# Mutations in a minibinder against a RusA family endodeoxyribonuclease

Target, a RusA family crossover junction endodeoxyribonuclease from Oxalobacteraceae (possibly a single domain): MITLTLPIPPTINHYYGQRPRGGQYIKPAGIAFRVAVAEIVAAAQVEPLLGRVSLFAAIHPADRRRQDIDNRAKSLQDALTAAGVWLDDEQIDELHLVRREVVRRGLVRIVITEMKEAA

Starting binder, 70 residues: METAKEKLERYRRAYRETGNYYYTFLAYETYVTELPELLSADEFAALTAYLESTTFDDPDEFFELLIAAA

Folding the sequences together gives this model.
Amino acid sequence: MITLTLPIPPTINHYYGQRPRGGQYIKPAGIAFRVAVAEIVAAAQVEPLLGRVSLFAAIHPADRRRQDIDNRAKSLQDALTAAGVWLDDEQIDELHLVRREVVRRGLVRIVITEMKEAA
Amino acid sequence: METAKEKLERYRRAYRETGNYYYTFLAYETYVTELPELLSADEFAALTAYLESTTFDDPDEFFELLIAAA
């Protein structure tokens, strides 16, 4: 079980761009977020989770503007994958998103648990 | 009025009874919102540093740590 506080993830449209000939690239906001997450995960000395995963994320927006609850979820998952918290986000069986109060500059609070299998 | 310690004990019991990881998240939110009022700034910072550098093999260890601090 891992607990982290991260910068607010960019929305998916600010994380990825599309090439005219197909394929994705990572925009500057996505790169900055990936680097920040990687540094926090490395400092926490997290070993990769190998089993099925439950991810709880409390999104603290930077302002009161209307936002869909899930616009930041894929950016969060991809940055955690890149940081080595798990091998593949396909390992995620439970994703719980909650909106919380506005915090200056925004943040996300996460709890990650490797799920125990009942026999 | 339920204290932070009593709340955390209730969440641990609920986790043990149901296996629902939601109670670990509720415990984490209790730590974030209530323990800063109960601990000195130095004590809370030390707890935060430990939590952010620790992977718990069993969520029950996480509950035990927070209950002891509350």

The site lay mainly on target strands, where Phe56, Ala58, Val98 and Val111 formed a hydrophobic patch, accompanied by Met1, Thr3, Thr5, Arg100 and Arg109. The starting binder met it through helix 2, helix 4 and the loop preceding helix 4. All structures and outcomes described here were computed, and none was measured experimentally.

## 1. Y21H

Y21H, in helix 2, ranked worse than the start. Binder Tyr21 had rested against target Ser54, Phe56, Thr113 and Met115 and hydrogen-bonded to the Lys116 backbone. The smaller histidine ring reached only target Thr113.

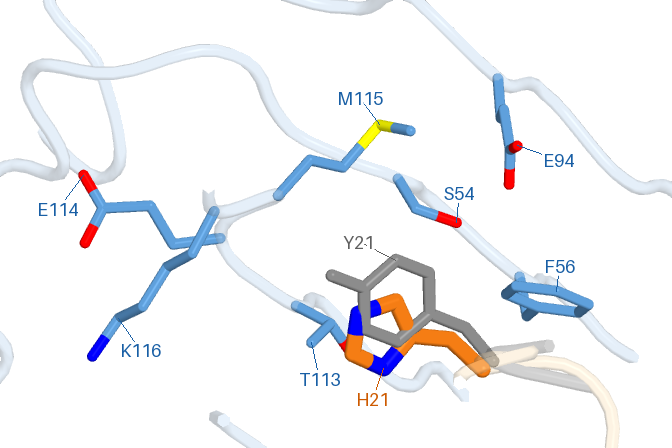
Y21H near target Phe56, Thr113 and Lys116, with the old side chain gray, the new one orange and target residues blue. Only one of the repeated predictions is pictured each time, with dashes for its possible hydrogen bonds; some don't hold up in repeat predictions, and the text doesn't count them.

## 2. L51Q

Predicted binding was weaker with L51Q, in helix 3. Leucine had only grazed target Thr3, whereas glutamine hydrogen-bonded to it. That bond may not have repaid the loss of a hydrophobic side chain.

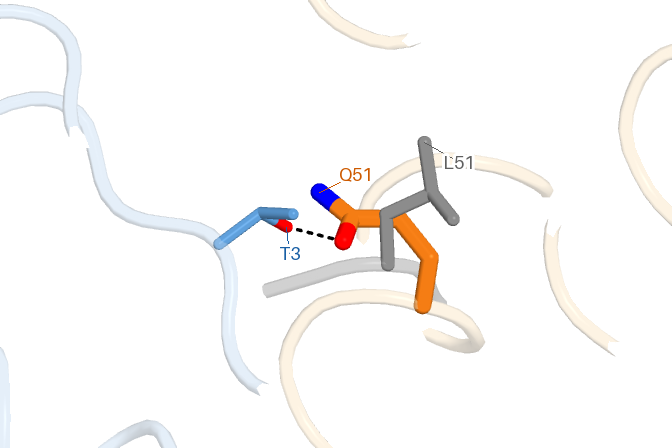
L51Q beside target Thr3.

## 3. T55V

The loop mutation T55V left the ranking essentially unchanged. Threonine and the similarly shaped valine both lay against target Ile2, suggesting that the hydroxyl contributed little. The start remained the running best.

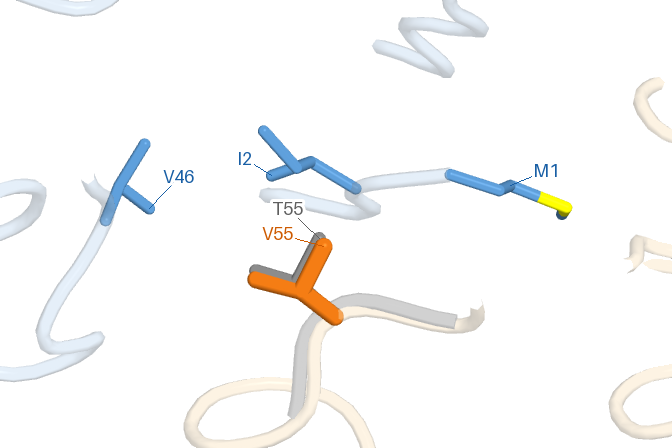
T55V with target Met1, Ile2 and Val46.

## 4. T24I

The helix 2 mutant T24I was expected to be a stronger binder and became the running best. Isoleucine kept threonine's contact with target Met1 and added Thr113, plausibly because a larger nonpolar side chain filled the space better. Elsewhere, binder Glu52 replaced Tyr28 in hydrogen-bonding to target Thr5, and binder Phe56 replaced Pro59 against target Met1.

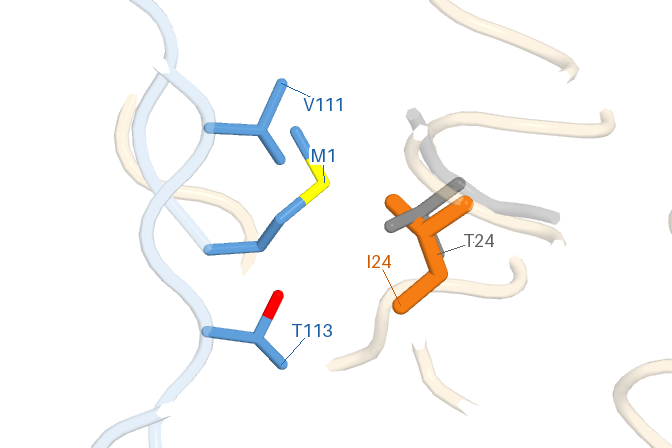
T24I among target Met1, Val111 and Thr113.

## 5. F25H and F56L

Together, F25H in helix 2 and F56L in the loop ranked worse. Binder Phe25 had covered target Phe56, Ala58, Val98 and Val111, of which histidine retained only Phe56. Binder Leu56 kept the backbone hydrogen bond to target Met1 but lost the packing against it. A polar ring probably suited the hydrophobic patch poorly, although either mutation could have been responsible.

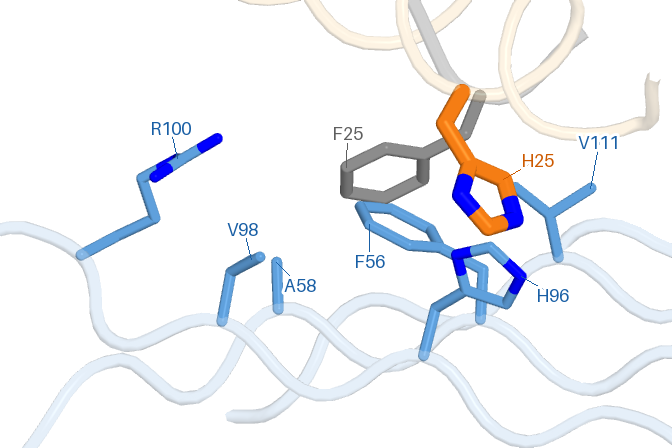
F25H facing target Phe56, Ala58, Val98 and Val111.

## 6. Y21F

Y21F weakened predicted binding. Without the hydroxyl, the ring still touched target Ser54, Thr113 and Met115, but lost both its contact with target Phe56 and its hydrogen bond to the Lys116 backbone. A ring here may carry a cost that tyrosine's fuller contacts helped offset.

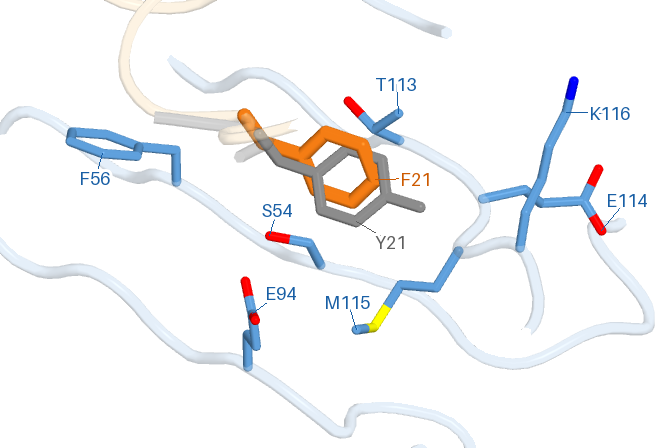
Y21F near target Ser54, Phe56, Met115 and Lys116.

## 7. Y22F and E52Q

The mutant combining Y22F and E52Q was expected to be a weaker binder. In helix 2, phenylalanine preserved tyrosine's contact with target Phe56. In helix 3, glutamine lost glutamate's hydrogen bond to target Thr5 and merely brushed Thr3 and Ala44. This pointed toward E52Q, though neither mutation was tested alone.

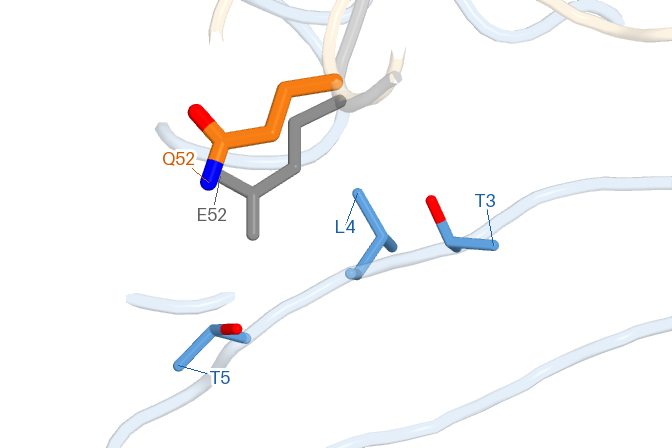
E52Q alongside target Thr3, Leu4 and Thr5.

## 8. Y21G

Y21G ranked about level with the running best and was not kept. Glycine gave up tyrosine's packing and hydrogen bond, scarcely reaching target Phe56 and Thr113, and binder Glu52 lost its bond to target Thr5. However, binder Ile24, Phe25 and Tyr28 gained contacts with target Val111, Ala57 and Leu4, respectively. Removing the ring entirely may have let helix 2 settle enough to compensate.

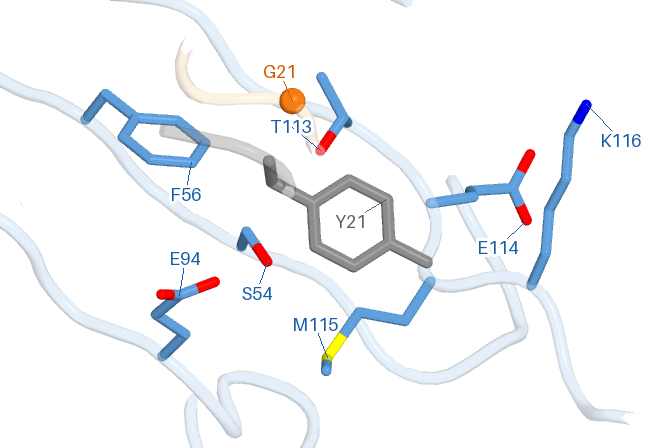
Y21G with target Ser54, Phe56 and Thr113.

## 9. V32F and T55P

Predicted binding was stronger with V32F and T55P, and both joined T24I in the running best. In helix 2, phenylalanine lay against target Arg109, as valine had. In the loop, proline traded threonine's packing against target Ile2 for glancing contacts with Met1, Ile2, Ala44 and Gln45. Binder Phe25 also reached target Ala57, while binder Tyr28 gained hydrogen bonds to target Thr5 and the Leu4 backbone.

An aromatic face can pair favorably with arginine, and proline can stiffen a loop. Either or both might have helped.

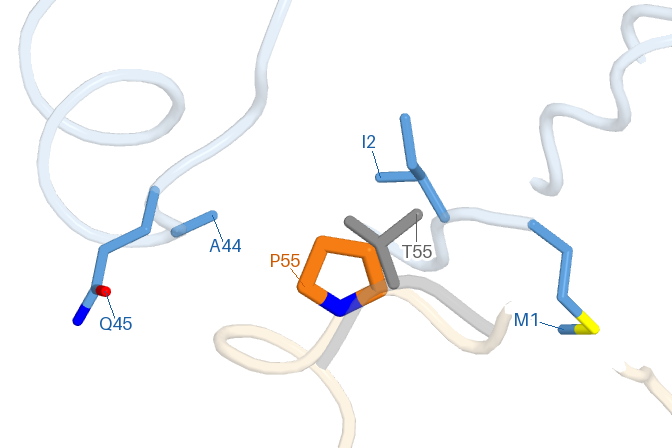
T55P near target Met1, Ile2, Ala44 and Gln45.

## 10. E29W and L51S

Combining E29W and L51S gave a far worse ranking, and the mutant could not be placed reliably on the target. Previously, Glu29 in binder helix 2 had formed a salt bridge with target Arg100, and binder Leu51 a backbone hydrogen bond to target Thr3. Loss of the charge, tryptophan's bulk or serine's poorer support of helix 3 could each have contributed.

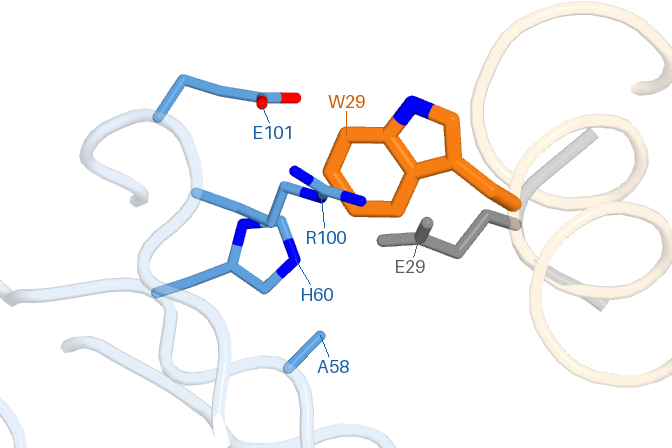
E29W laid onto the earlier design's pose, near target Ala58, His60 and Arg100.

## 11. Y21G

Introduced into the design now carrying Phe32 and Pro55, Y21G ranked better and was carried forward. Glycine again exchanged tyrosine's extensive contacts for faint ones with target Phe56 and Thr113, but this time binder Phe25 gained target His96. The benefit of removing the ring apparently depended on how the rest of the binder was seated.

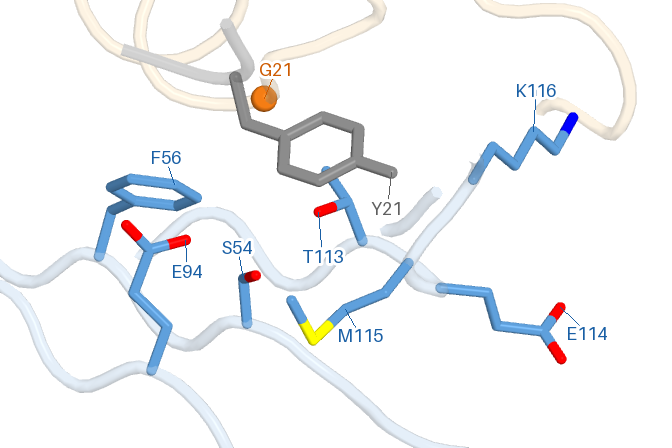
Y21G beside target Phe56, Thr113 and Met115.

## 12. P55D

P55D made predicted binding far weaker. Proline had only skimmed target Met1, Ala44, Gln45 and Val46, whereas aspartate hydrogen-bonded to the Met1 backbone. The contacts alone did not explain the drop; a charge in largely nonpolar surroundings, or a looser loop, might have caused it.

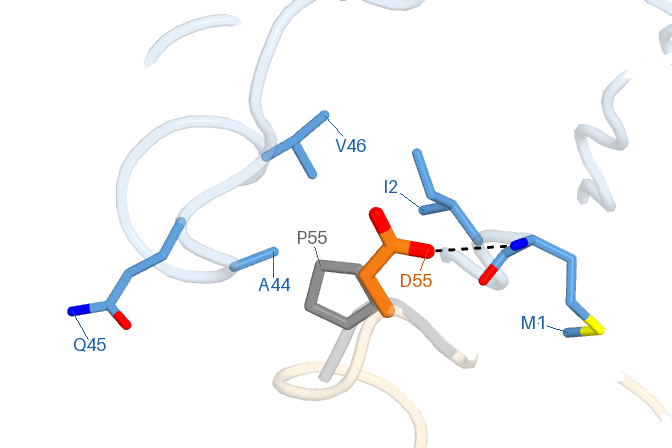
P55D among target Met1, Ala44, Gln45 and Val46.

## 13. E52R

The charge reversal E52R ranked far worse. By now, binder Glu52 lay against target Leu4 and Thr5 and hydrogen-bonded to both the backbone and side chain of Thr5. Arginine made only marginal contact with target Ala43 and Ala44, probably because its longer, donor-rich side chain could not replace an acceptor. Binder Phe25 also lost target His96, and binder Leu51 its backbone bond to target Thr3.

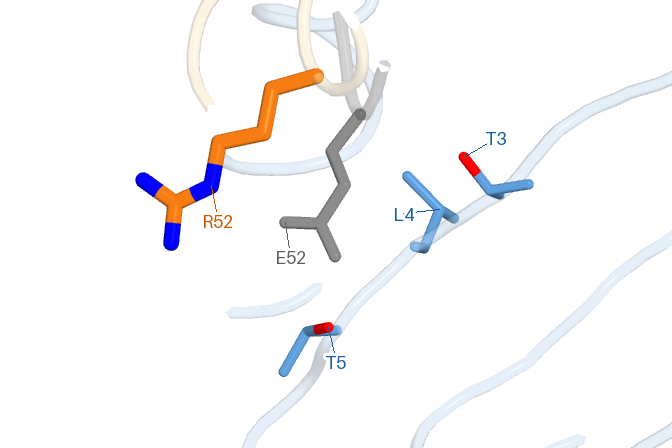
E52R with target Thr3, Leu4 and Thr5.

## 14. Y28R and E29Q

With Y28R and E29Q, both in helix 2, the design was expected to be a far weaker binder, and no dependable bound arrangement emerged. Binder Tyr28 had contacted target Thr3, Arg109 and Val111 while hydrogen-bonding to Leu4 and Thr5, and binder Glu29 had paired with target Arg100. Adding positive charge and removing negative charge near the target's arginines was plausibly unfavorable, as was losing the ring, but these effects could not be separated.

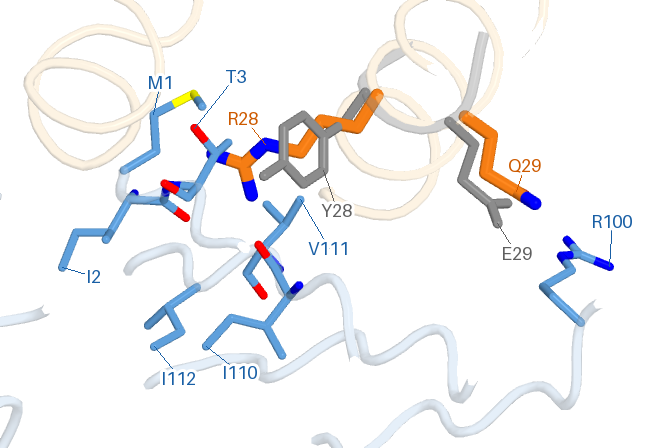
Y28R and E29Q superimposed on the earlier design's pose, with target Thr3, Arg100 and Val111.

## 15. T54V

The loop mutant T54V ranked worse. Both side chains made only slight contact with target Ala44, which offered no local explanation. Elsewhere, binder Tyr28 lost its hydrogen bond to target Thr5, suggesting an indirect effect.

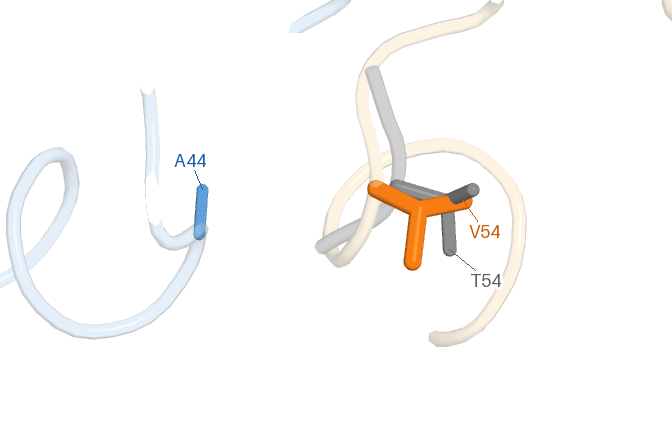
T54V beside target Ala44.

## 16. E52M

With E52M, predicted binding was weaker. Methionine still touched target Thr5 but lacked glutamate's hydrogen bonds and Leu4 contact. Binder Tyr28 gained packing against target Leu4 and Ile110, and binder Ser53 a backbone hydrogen bond to target Gln45. These apparently could not make up for the missing carboxylate.

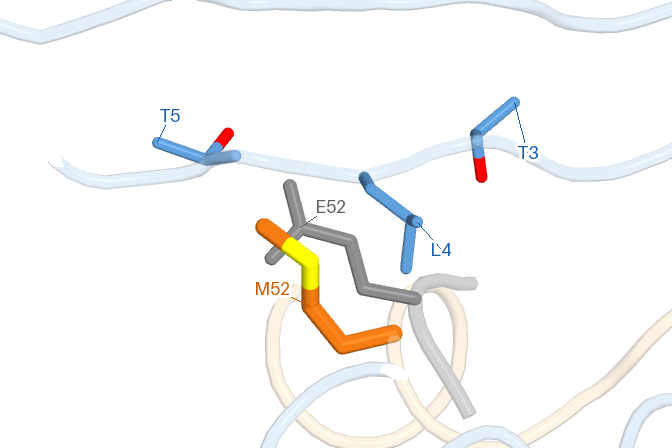
E52M next to target Thr3, Leu4 and Thr5.

## 17. E17F and E29R

The pair E17F and E29R ranked far worse, leaving the binder's placement uncertain. Glu17, in binder helix 1, had made no consistent target contact, whereas binder Glu29 had formed the salt bridge with target Arg100. Repulsion between arginines was a plausible cause, although an effect of E17F could not be excluded.

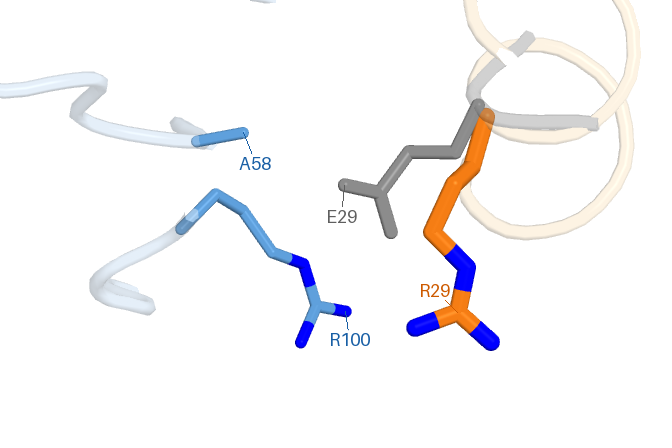
E29R overlaid on the earlier design's pose, near target Ala58 and Arg100.

## The final design and what the predictions favor

Mutant 11, carrying Y21G, T24I, V32F and T55P, was the overall best. It ranked far better than the start, with a confidently predicted interface.

Final sequence: METAKEKLERYRRAYRETGNGYYIFLAYETYFTELPELLSADEFAALTAYLESTPFDDPDEFFELLIAAA

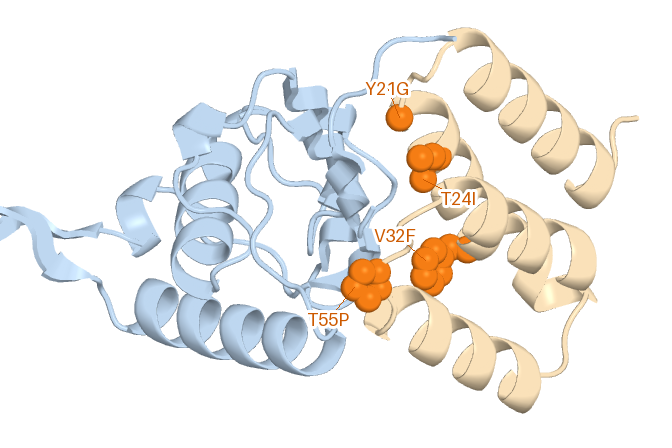
The final complex, with the target pale blue, the binder pale orange and side chains differing from the start as orange spheres.

The predictions favor a hydrophobic face on binder helix 2: Ile24 against target Met1 and Val111, and Phe25 across the patch around target Phe56 and Val98. Binder Tyr22 adjoins target Phe56 and His96, while binder Phe56, Pro59 and Phe62 surround target Met1. The favored polar anchors are binder Tyr28 and Glu52 along target Leu4 and Thr5, and an acidic residue at binder position 29 opposite target Arg100. Evidence for positions 22, 25, 28, 29 and 56 came only from paired mutations.

Binder Phe32 and Pro55 are favored as a pair and, with them present, glycine at position 21. The predictions disfavor histidine or phenylalanine in place of Tyr21, valine at 54, and replacement of either anchoring glutamate, especially by arginine. They also disfavor glutamine at 51 and aspartate at 55, even though each formed a new hydrogen bond to the target.